Tuning a nanobody against the core-binding domain of slr0733

The target is the core-binding domain of the tyrosine recombinase slr0733 from Synechocystis sp.: NNLSGLNQNILEELLRDKRSPNTRRTYAKALKDFFLTMAGEEPSPDVIAWFLSLDHFQAIAMVLRYRAELLAKDLKPATINVRLAAIKSLVNYAR

The starting binder is a nanobody of 121 residues: EVQLVESGGGLVQPGGSLTLSCAASGSILDFAPMAWYRQAPGKKRELVAGIKPTGRTDYMDSVKGRFTISRDNAKNSVYLQMNSLRAEDTAVYYCTATLTSAGGGDRTTYWGQGTLVTVSS

Co-folded model of the target and the binder:
């Protein structure tokens, strides 16, 4: 369906949009960590399509739980913000 | 805290069927991968079936076509439908959920208390 078809290249396209190899690596790692933590799977097209198909409240709950886990591990605020920005970029890019 | 409670075990004849249920506590389990393991006397625990939040399932070879794992997120529950049961399926069956710590951290597997399935003529 629409999200599956749109999603086939979304991660690759999102990462290509980043000008810096550092930024691309950081976003890739952040998204990998998010999906491994919250879904137990690496961010494949199928996993990304599943996430993007969640209703609004389910998606927010998932992201907020992830943020709470990052805070509990005493990660620096900048690191947390980058991880959340990567997720937001994915959602925004898929629109 | 994660709590997992299995039910549905019992005594059944070869060729029979049984449905195991696992009720999970906590909203995080709506998104956690879940699985059924089993352990027969004197043997190592072995993975029987797993189900991801995406709905993707995986099965050990010896149960493919006979067992079906499913989840009902609204009831926060996972099920194992076991058909065409054989004597070698006799074991204590455990429900599990696996959580991965954020930030590339450790994986923690939570286990239920187990429910005994005996297949005997």
């Amino acid at each position: 369906n629409n999200l599956s078809g749109l999603n086939q290249n979304i991660l690759e396209e999102l990462l290509r949009d980043k000008r810096s190899p550092n930024t691309r690596r950081t976003y890739a790692k952040a998204l990998k960590d998010f999906f491994l933590t919250m879904a137990g799977e690496e961010p494949s097209p199928d996993v990304i399509a599943w996430f993007l198909s969640l209703d609004h409240f389910q998606a927010i709950a998932m992201v907020l739980r992830y943020r709470a886990e990052l805070l509990a591990k005493d990660l620096k605020p900048a690191t947390i913000n980058v991880r959340l920005a990567a997720i937001k970029s994915l959602v925004n890019y898929a629109r | 805290e994660v709590q997992l409670v299995e039910s549905g075990g019992g005594l059944v004849q070869p060729g029979g069927s049984l449905t195991l249920s696992c009720a999970a506590s906590g909203s995080i389990l709506d998104f956690a991968p879940m699985a059924w393991y089993r352990q027969a006397p004197g043997k190592k625990r072995e993975l029987v079936a797993g189900i991801k939040p995406t709905g993707r399932t995986d099965y050990m070879d010896s149960v493919k076509g006979r067992f079906t794992i499913s989840r009902d997120n609204a009831k926060n529950s996972v099920y194992l439908q076991m058909n065409s049961l054989r004597a070698e399926d006799t074991a204590v069956y455990y429900c599990t959920a696996t959580l991965t710590s954020a930030g590339g951290g450790d994986r923690t597997t939570y286990w239920g208390q187990g429910t005994l399935v005996t297949v005997s003529s």

The site is mostly helical. On the target it includes nonpolar and aromatic residues such as Ala39, Val47, Trp50, Tyr66 and Leu70, the acids Asp33, Asp46 and Glu69, the bases Arg65 and Lys73, and a loop carrying Gly40 and Glu41. Numbering runs sequentially along each chain and follows no antibody scheme.

Nothing here has been tested at the bench: the structures and all changes in binding come from a model. Each variant is built on and compared with the template, meaning the best design so far. The swaps fall in the nanobody's binding loops, CDR1, CDR2 and CDR3.

What happens when G105W puts a tryptophan in place of a CDR3 glycine?

Prediction: The variant is less likely to bind than the starting design. The model cannot place either one reliably on the target, so there are no contacts to explain the difference. The starting design remains the template.

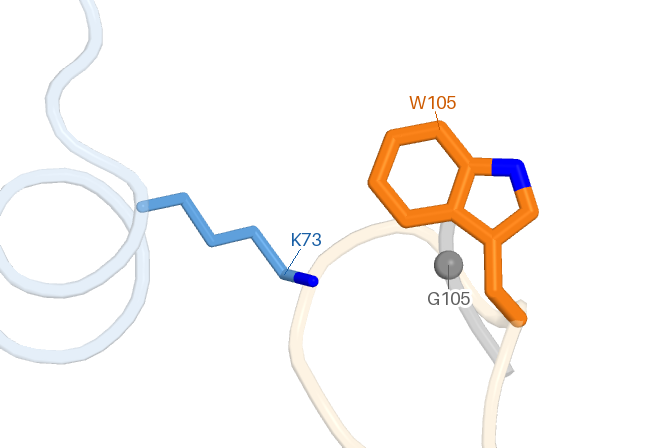
G105W near the target's Lys73, with the old side chain in gray, the new one in orange and the target in blue. Throughout, dashed lines are the polar contacts of just the one model drawn; the description keeps to bonds found in a majority of the models.

What about L99R, which trades a CDR3 leucine for arginine?

Prediction: By the model, binding becomes more likely. The design with Leu99 has no dependable placement, whereas this one settles onto the target, with Arg99 forming a salt bridge to the target's Glu69. A long, positive side chain can pair with a carboxylate as leucine cannot, and that plausibly helps orient the nanobody. L99R enters the template.

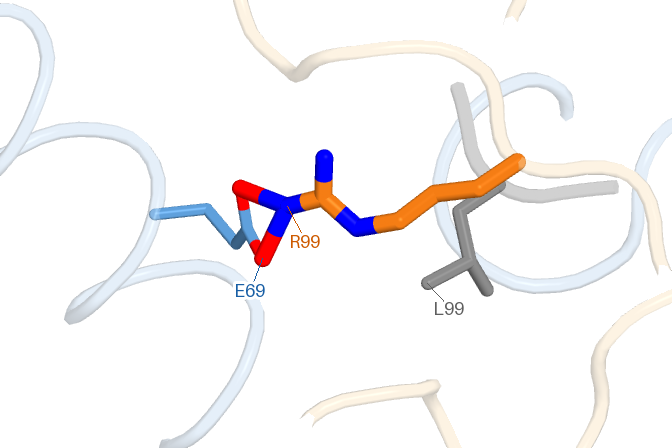
L99R beside the target's Glu69.

How does the design respond to D30E and F31W in CDR1, together with T54R in CDR2?

Prediction: It is less likely to bind, and the swaps are dropped. The binder's Asp30 forms a salt bridge with the target's Arg65, but Glu30, with the same charge and one more carbon, finds no lasting partner. Phe31 lies against the target's Trp50 and Met62, while the larger Trp31 meets Met38 instead. Arg54 keeps threonine's contact with the target's Val47 and Trp50 and turns a hydrogen bond with Glu41 into a salt bridge.

Nearby, however, the binder's Pro33, Lys52 and Pro53 lose their contacts with the target's Ala39, Gly40 and Trp50, respectively. The larger side chains may shift both loops, at a cost that the new salt bridge does not repay.

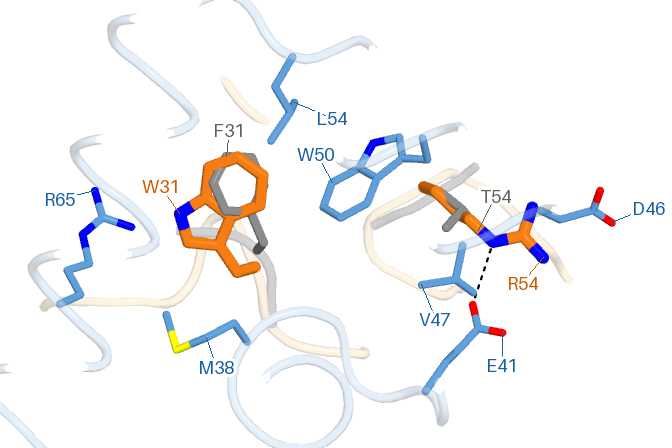
F31W and T54R among target residues including Met38, Glu41, Val47 and Trp50.

Suppose the swaps are D30W in CDR1, with P53Q and T54F in CDR2. What then?

Prediction: The model finds this variant far less likely to bind and gives it no trustworthy position. In the template, Asp30 pairs with the target's Arg65, Pro53 rests on its Ala39 and Trp50, and Thr54 hydrogen-bonds to its Glu41. The swaps remove a charge, a rigid ring and a hydroxyl at once, and any of these losses could matter. The template stands.

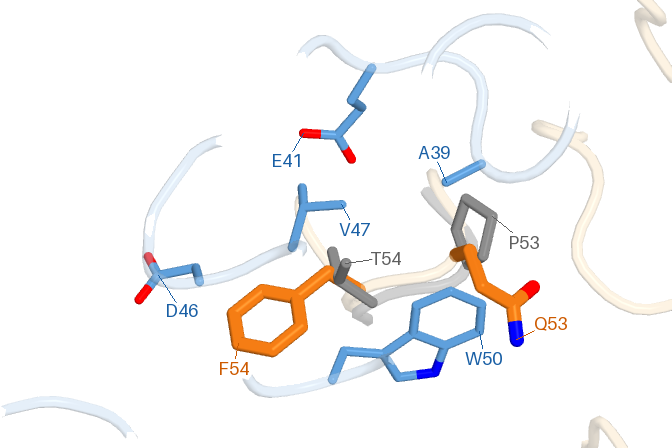
P53Q and T54F with the target's Ala39, Glu41, Asp46, Val47 and Trp50.

What does A32P do on its own in CDR1?

Prediction: Binding is about as likely as before. Ala32 has no persistent contact, and Pro32 only grazes the target's Met38, while the binder's Lys52 loses its hydrogen bond to the backbone of the target's Gly40. The template keeps its alanine.

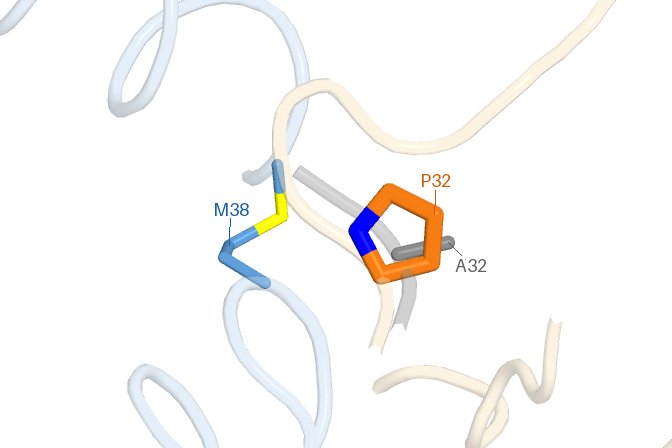
A32P next to the target's Met38.

Where do L29Y and F31M in CDR1, combined with R99G in CDR3, leave the design?

Prediction: They leave it much less likely to bind, and none is kept. Leu29 has no regular partner in the template, but Phe31 sits against the target's Trp50 and Met62, and Arg99 pairs with its Glu69. The variant cannot be placed with confidence. Losing Arg99 is a natural suspect, since its arrival first gave the design a defined position, though the other swaps may contribute.

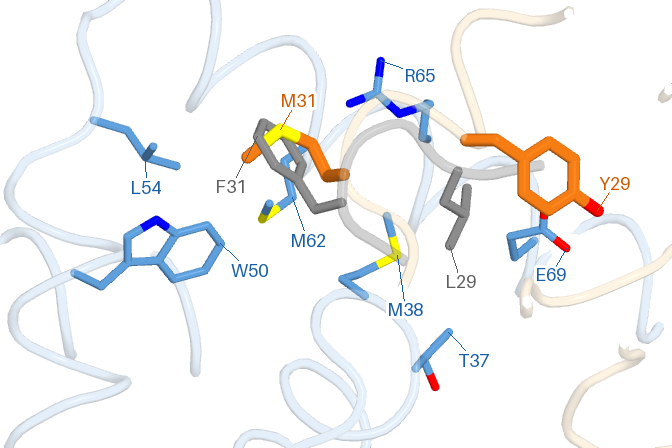
L29Y and F31M with target residues including Met38, Trp50, Met62 and Arg65.

And if F31L in CDR1 comes with R99M and G104E in CDR3?

Prediction: Binding is again far less likely by the model, so the template is unchanged. No reliable complex emerges, and we can reason only from the old contacts. Leucine lacks the aromatic ring that Phe31 lays against the target's Trp50 and Met62, and methionine has no charge to offer its Glu69. The backbone of Gly104 hydrogen-bonds to the target's Asp33, so a glutamate there might bring like charges together.

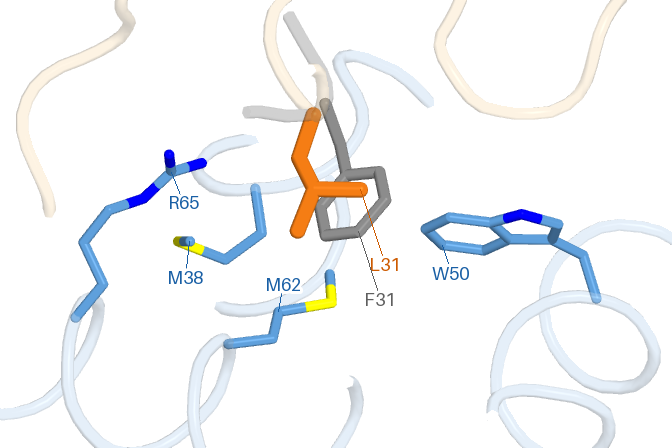
F31L with the target's Met38, Trp50, Met62 and Arg65.

What should we expect from D30R and F31M in CDR1, plus P53F in CDR2?

Prediction: This variant is less likely to bind and is set aside. Its position on the target is uncertain. D30R reverses the charge facing the target's Arg65, which could turn attraction into repulsion, while the other swaps replace Phe31 and Pro53, both of which touch the target's Trp50. Their effects cannot be separated.

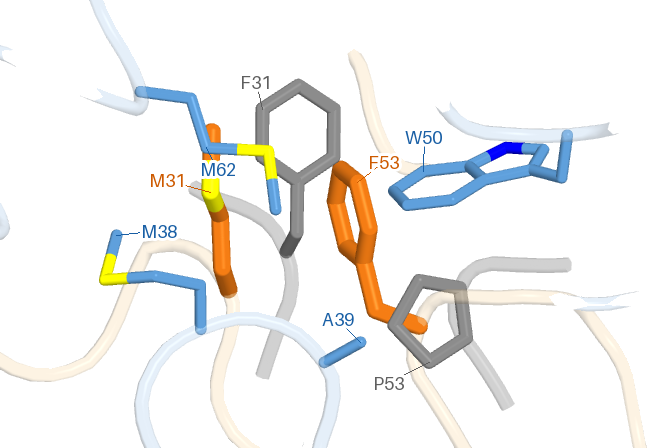
F31M and P53F with the target's Met38, Ala39, Trp50 and Met62.

How do L29E in CDR1 and T100L and S101W in CDR3 fare together?

Prediction: The model rates binding much less likely, and the template stays. The old residues seem to contribute little: Leu29 has no stable contact, Thr100 brushes the target's Leu36 and Thr37, and Ser101 skims its Thr37 and Lys73. Yet the variant has no convincing placement. One reading is that a light contact need not mean there is room for a bigger side chain.

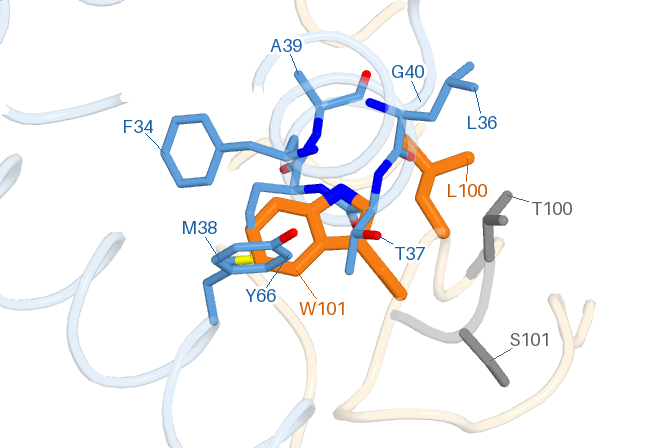
T100L and S101W laid onto the template's pose, with target residues including Leu36, Thr37 and Tyr66.

What follows from the single CDR3 swap A102Y?

Prediction: With tyrosine, the design is less likely to bind. Ala102 nestles against the target's Thr37, Tyr66, Glu69 and Leu70. Tyr102 keeps Leu70 but otherwise reaches to Asp33, Lys73, Leu75 and Arg83, hydrogen-bonding to the last.

Elsewhere, the backbone of the binder's Ser27 gains a hydrogen bond to the target's Arg65, while Lys52 and Gly104 lose theirs to the target's Gly40 and Asp33. The ring apparently does not fit where the methyl group sits, and its new contacts seem not to make up for the disturbance. The swap is not kept.

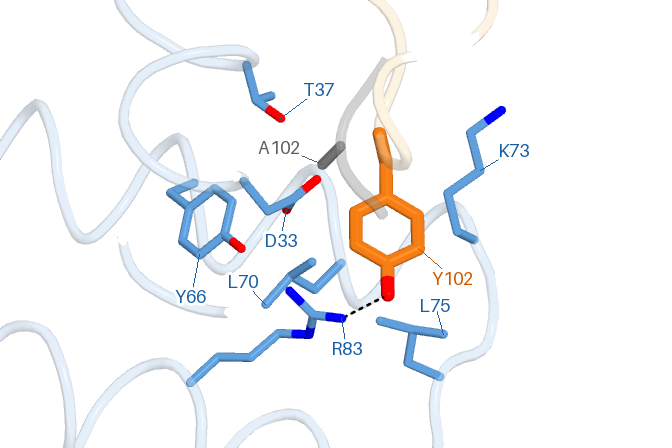
A102Y among target residues including Asp33, Leu70, Lys73, Leu75 and Arg83.

What is the effect of T100V, which exchanges a hydroxyl for a methyl group in CDR3?

Prediction: The modelled likelihood of binding is essentially unchanged. Thr100 lightly touches the target's Leu36 and Thr37, and the similarly shaped Val100 does the same while also brushing Glu69. The hydroxyl therefore appears dispensable. With nothing gained, threonine stays in the template.

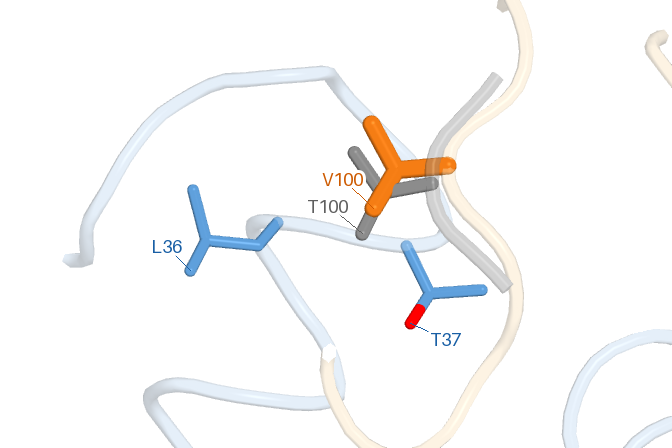
T100V beside the target's Leu36 and Thr37.

How does CDR2 take to P53Y?

Prediction: The swap makes binding less likely, so Pro53 remains. Proline lies against the target's Ala39 and Trp50, whereas tyrosine keeps only Trp50. On either side, Lys52 loses its hydrogen bond to the target's Gly40, and Thr54 loses contact with its Val47. CDR1 picks up a backbone hydrogen bond from Ser27 to the target's Arg65 and a contact from Phe31 to its Met38, evidently without compensating. Proline's compact ring may hold CDR2 in a shape that serves its neighbours.

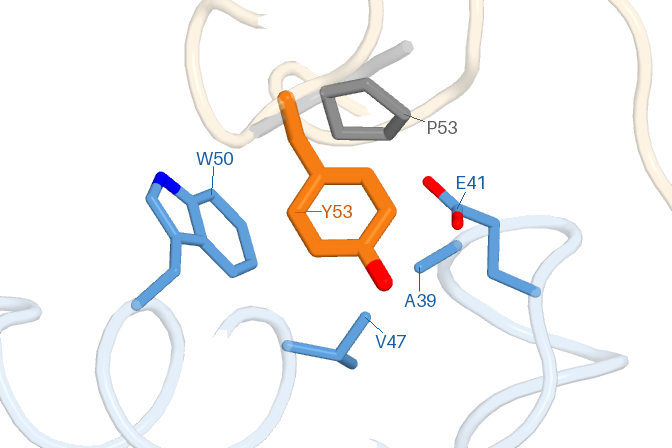
P53Y with the target's Ala39, Glu41, Val47 and Trp50.

What happens with A102M, a methionine in CDR3?

Prediction: The variant is far less likely to bind and is discarded. Alanine fits against the target's Thr37, Tyr66, Glu69 and Leu70, but with methionine the model finds no dependable arrangement. Together with A102Y, this suggests limited space. Size cannot be the whole explanation, however, because the bulkier tyrosine does less harm.

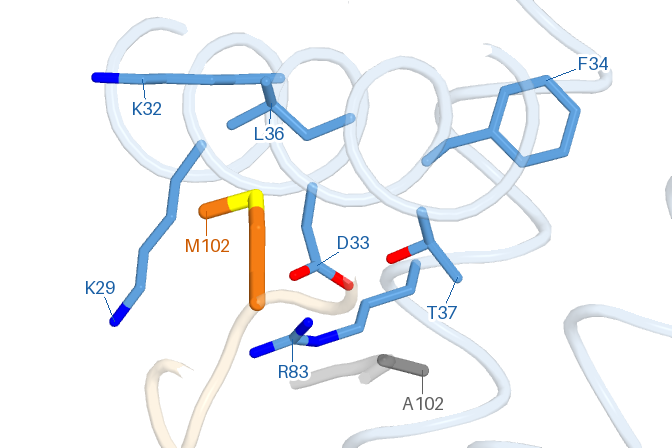
A102M laid onto the template's pose, with target residues including Asp33, Leu36, Thr37 and Arg83.

What if R56H in CDR2 accompanies S101H and A102R in CDR3?

Prediction: By the model, binding is much less likely, and the template holds. Arg56 forms salt bridges with the target's Glu41 and Asp46, which a shorter, mostly neutral histidine would struggle to keep. Ser101, at the edge of the target's Thr37 and Lys73, gets bulkier, and Ala102 again gives way to a long side chain. With no reliable structure for the variant, lost charge and crowding both remain possible causes.

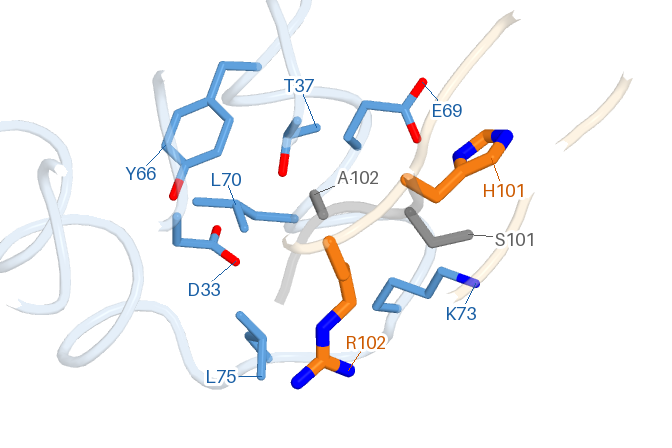
S101H and A102R with target residues including Thr37, Tyr66, Glu69, Leu70 and Lys73.

What comes of A32P and P33A in CDR1, along with D106R in CDR3?

Prediction: This combination is more likely to bind, and all three swaps join the template. In effect, the proline moves back one position. Pro33 rests on the target's Ala39 and Gly40 beforehand; afterwards Pro32 meets Ala39, and Ala33, like the old Ala32, has no lasting contact. Position 106 has no steady partner as either aspartate or arginine.

Elsewhere, the binder's Leu29 settles against the target's Gln58, and Arg56 against its Glu41. In exchange, Phe31 leaves the target's Trp50, Ala102 leaves its Tyr66, and Gly104 loses the hydrogen bond to its Asp33. These mixed changes do not clearly explain the gain. Since A32P alone is neutral, the benefit seems to need at least one of the other swaps.

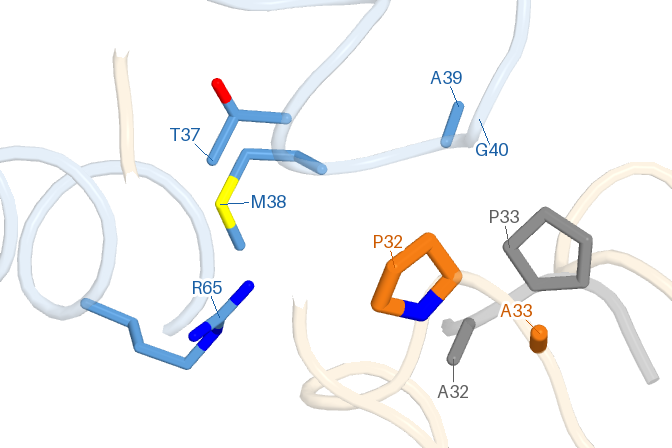
A32P and P33A with the target's Thr37, Met38, Ala39, Gly40 and Arg65.

What does A102P, a proline in CDR3, do to this template?

Prediction: The model judges it more likely to bind, and the swap is carried forward. Ala102 here leans on the target's Glu69 and makes a backbone hydrogen bond to its Lys73. Pro102 keeps both and also presses against Thr37, Tyr66, Leu70 and Lys73, while the binder's Pro32 gains contact with Thr37. Proline adds nonpolar surface close to the backbone and restricts the loop, which may let it fill a shallow space that suits neither tyrosine nor methionine.

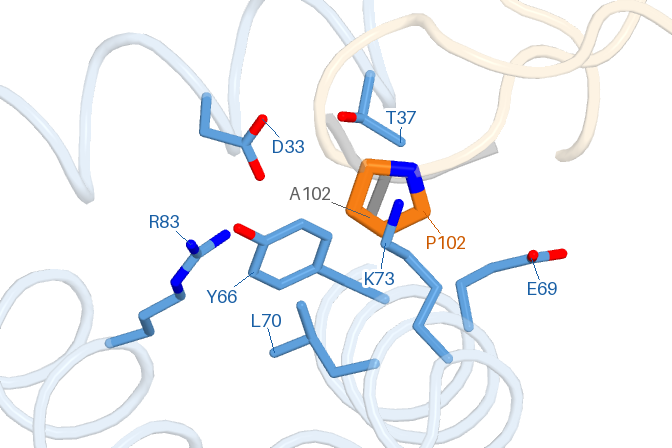
A102P among target residues including Thr37, Tyr66, Glu69, Leu70 and Lys73.

The best design overall carries A32P, P33A, L99R, A102P and D106R: EVQLVESGGGLVQPGGSLTLSCAASGSILDFPAMAWYRQAPGKKRELVAGIKPTGRTDYMDSVKGRFTISRDNAKNSVYLQMNSLRAEDTAVYYCTATRTSPGGGRRTTYWGQGTLVTVSS

By the model, it is far more likely to bind than the starting nanobody, although confidence in its predicted interface is only moderate.

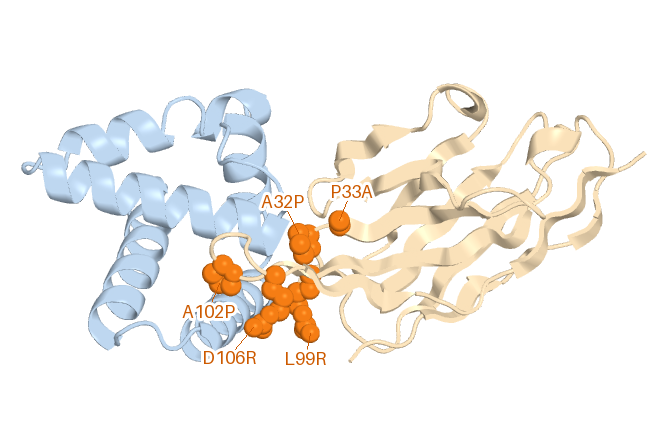
The whole final complex, with the target in pale blue, the binder in pale orange and the side chains that differ from the start as orange spheres.

So what does this target want from a binder? In CDR3, the predictions favor arginine at 99 to pair with the target's Glu69, and a compact residue at 102, with proline the best of those tried, against its Thr37, Tyr66, Glu69, Leu70 and Lys73. Single swaps support both choices. Next door, the backbone of Gly103 hydrogen-bonds to the target's Asp33.

In CDR2, they favor keeping Pro53 against the target's Ala39 and Trp50. Around it, Lys52 bonds to the backbone of the target's Gly40, Thr54 offers a hydrogen bond to Glu41 and nonpolar surface to Val47 and Trp50, and Arg56 supplies a positive charge for Glu41. In CDR1, the favored design sets Asp30 against the target's Arg65, Leu29 against Gln58, and Pro32 against Thr37 and Ala39. Apart from Pro53, these preferences rest on modelled contacts and combined swaps, so they are less certain.

The predictions disfavor long or bulky side chains at 102, tyrosine at 53 and, in the starting design, tryptophan at 105. They also go against combinations that replace Asp30, Arg56 or Arg99, or that enlarge positions 100 and 101. Overall, they favor compact residues lying close against the target, flanked by well-matched charges.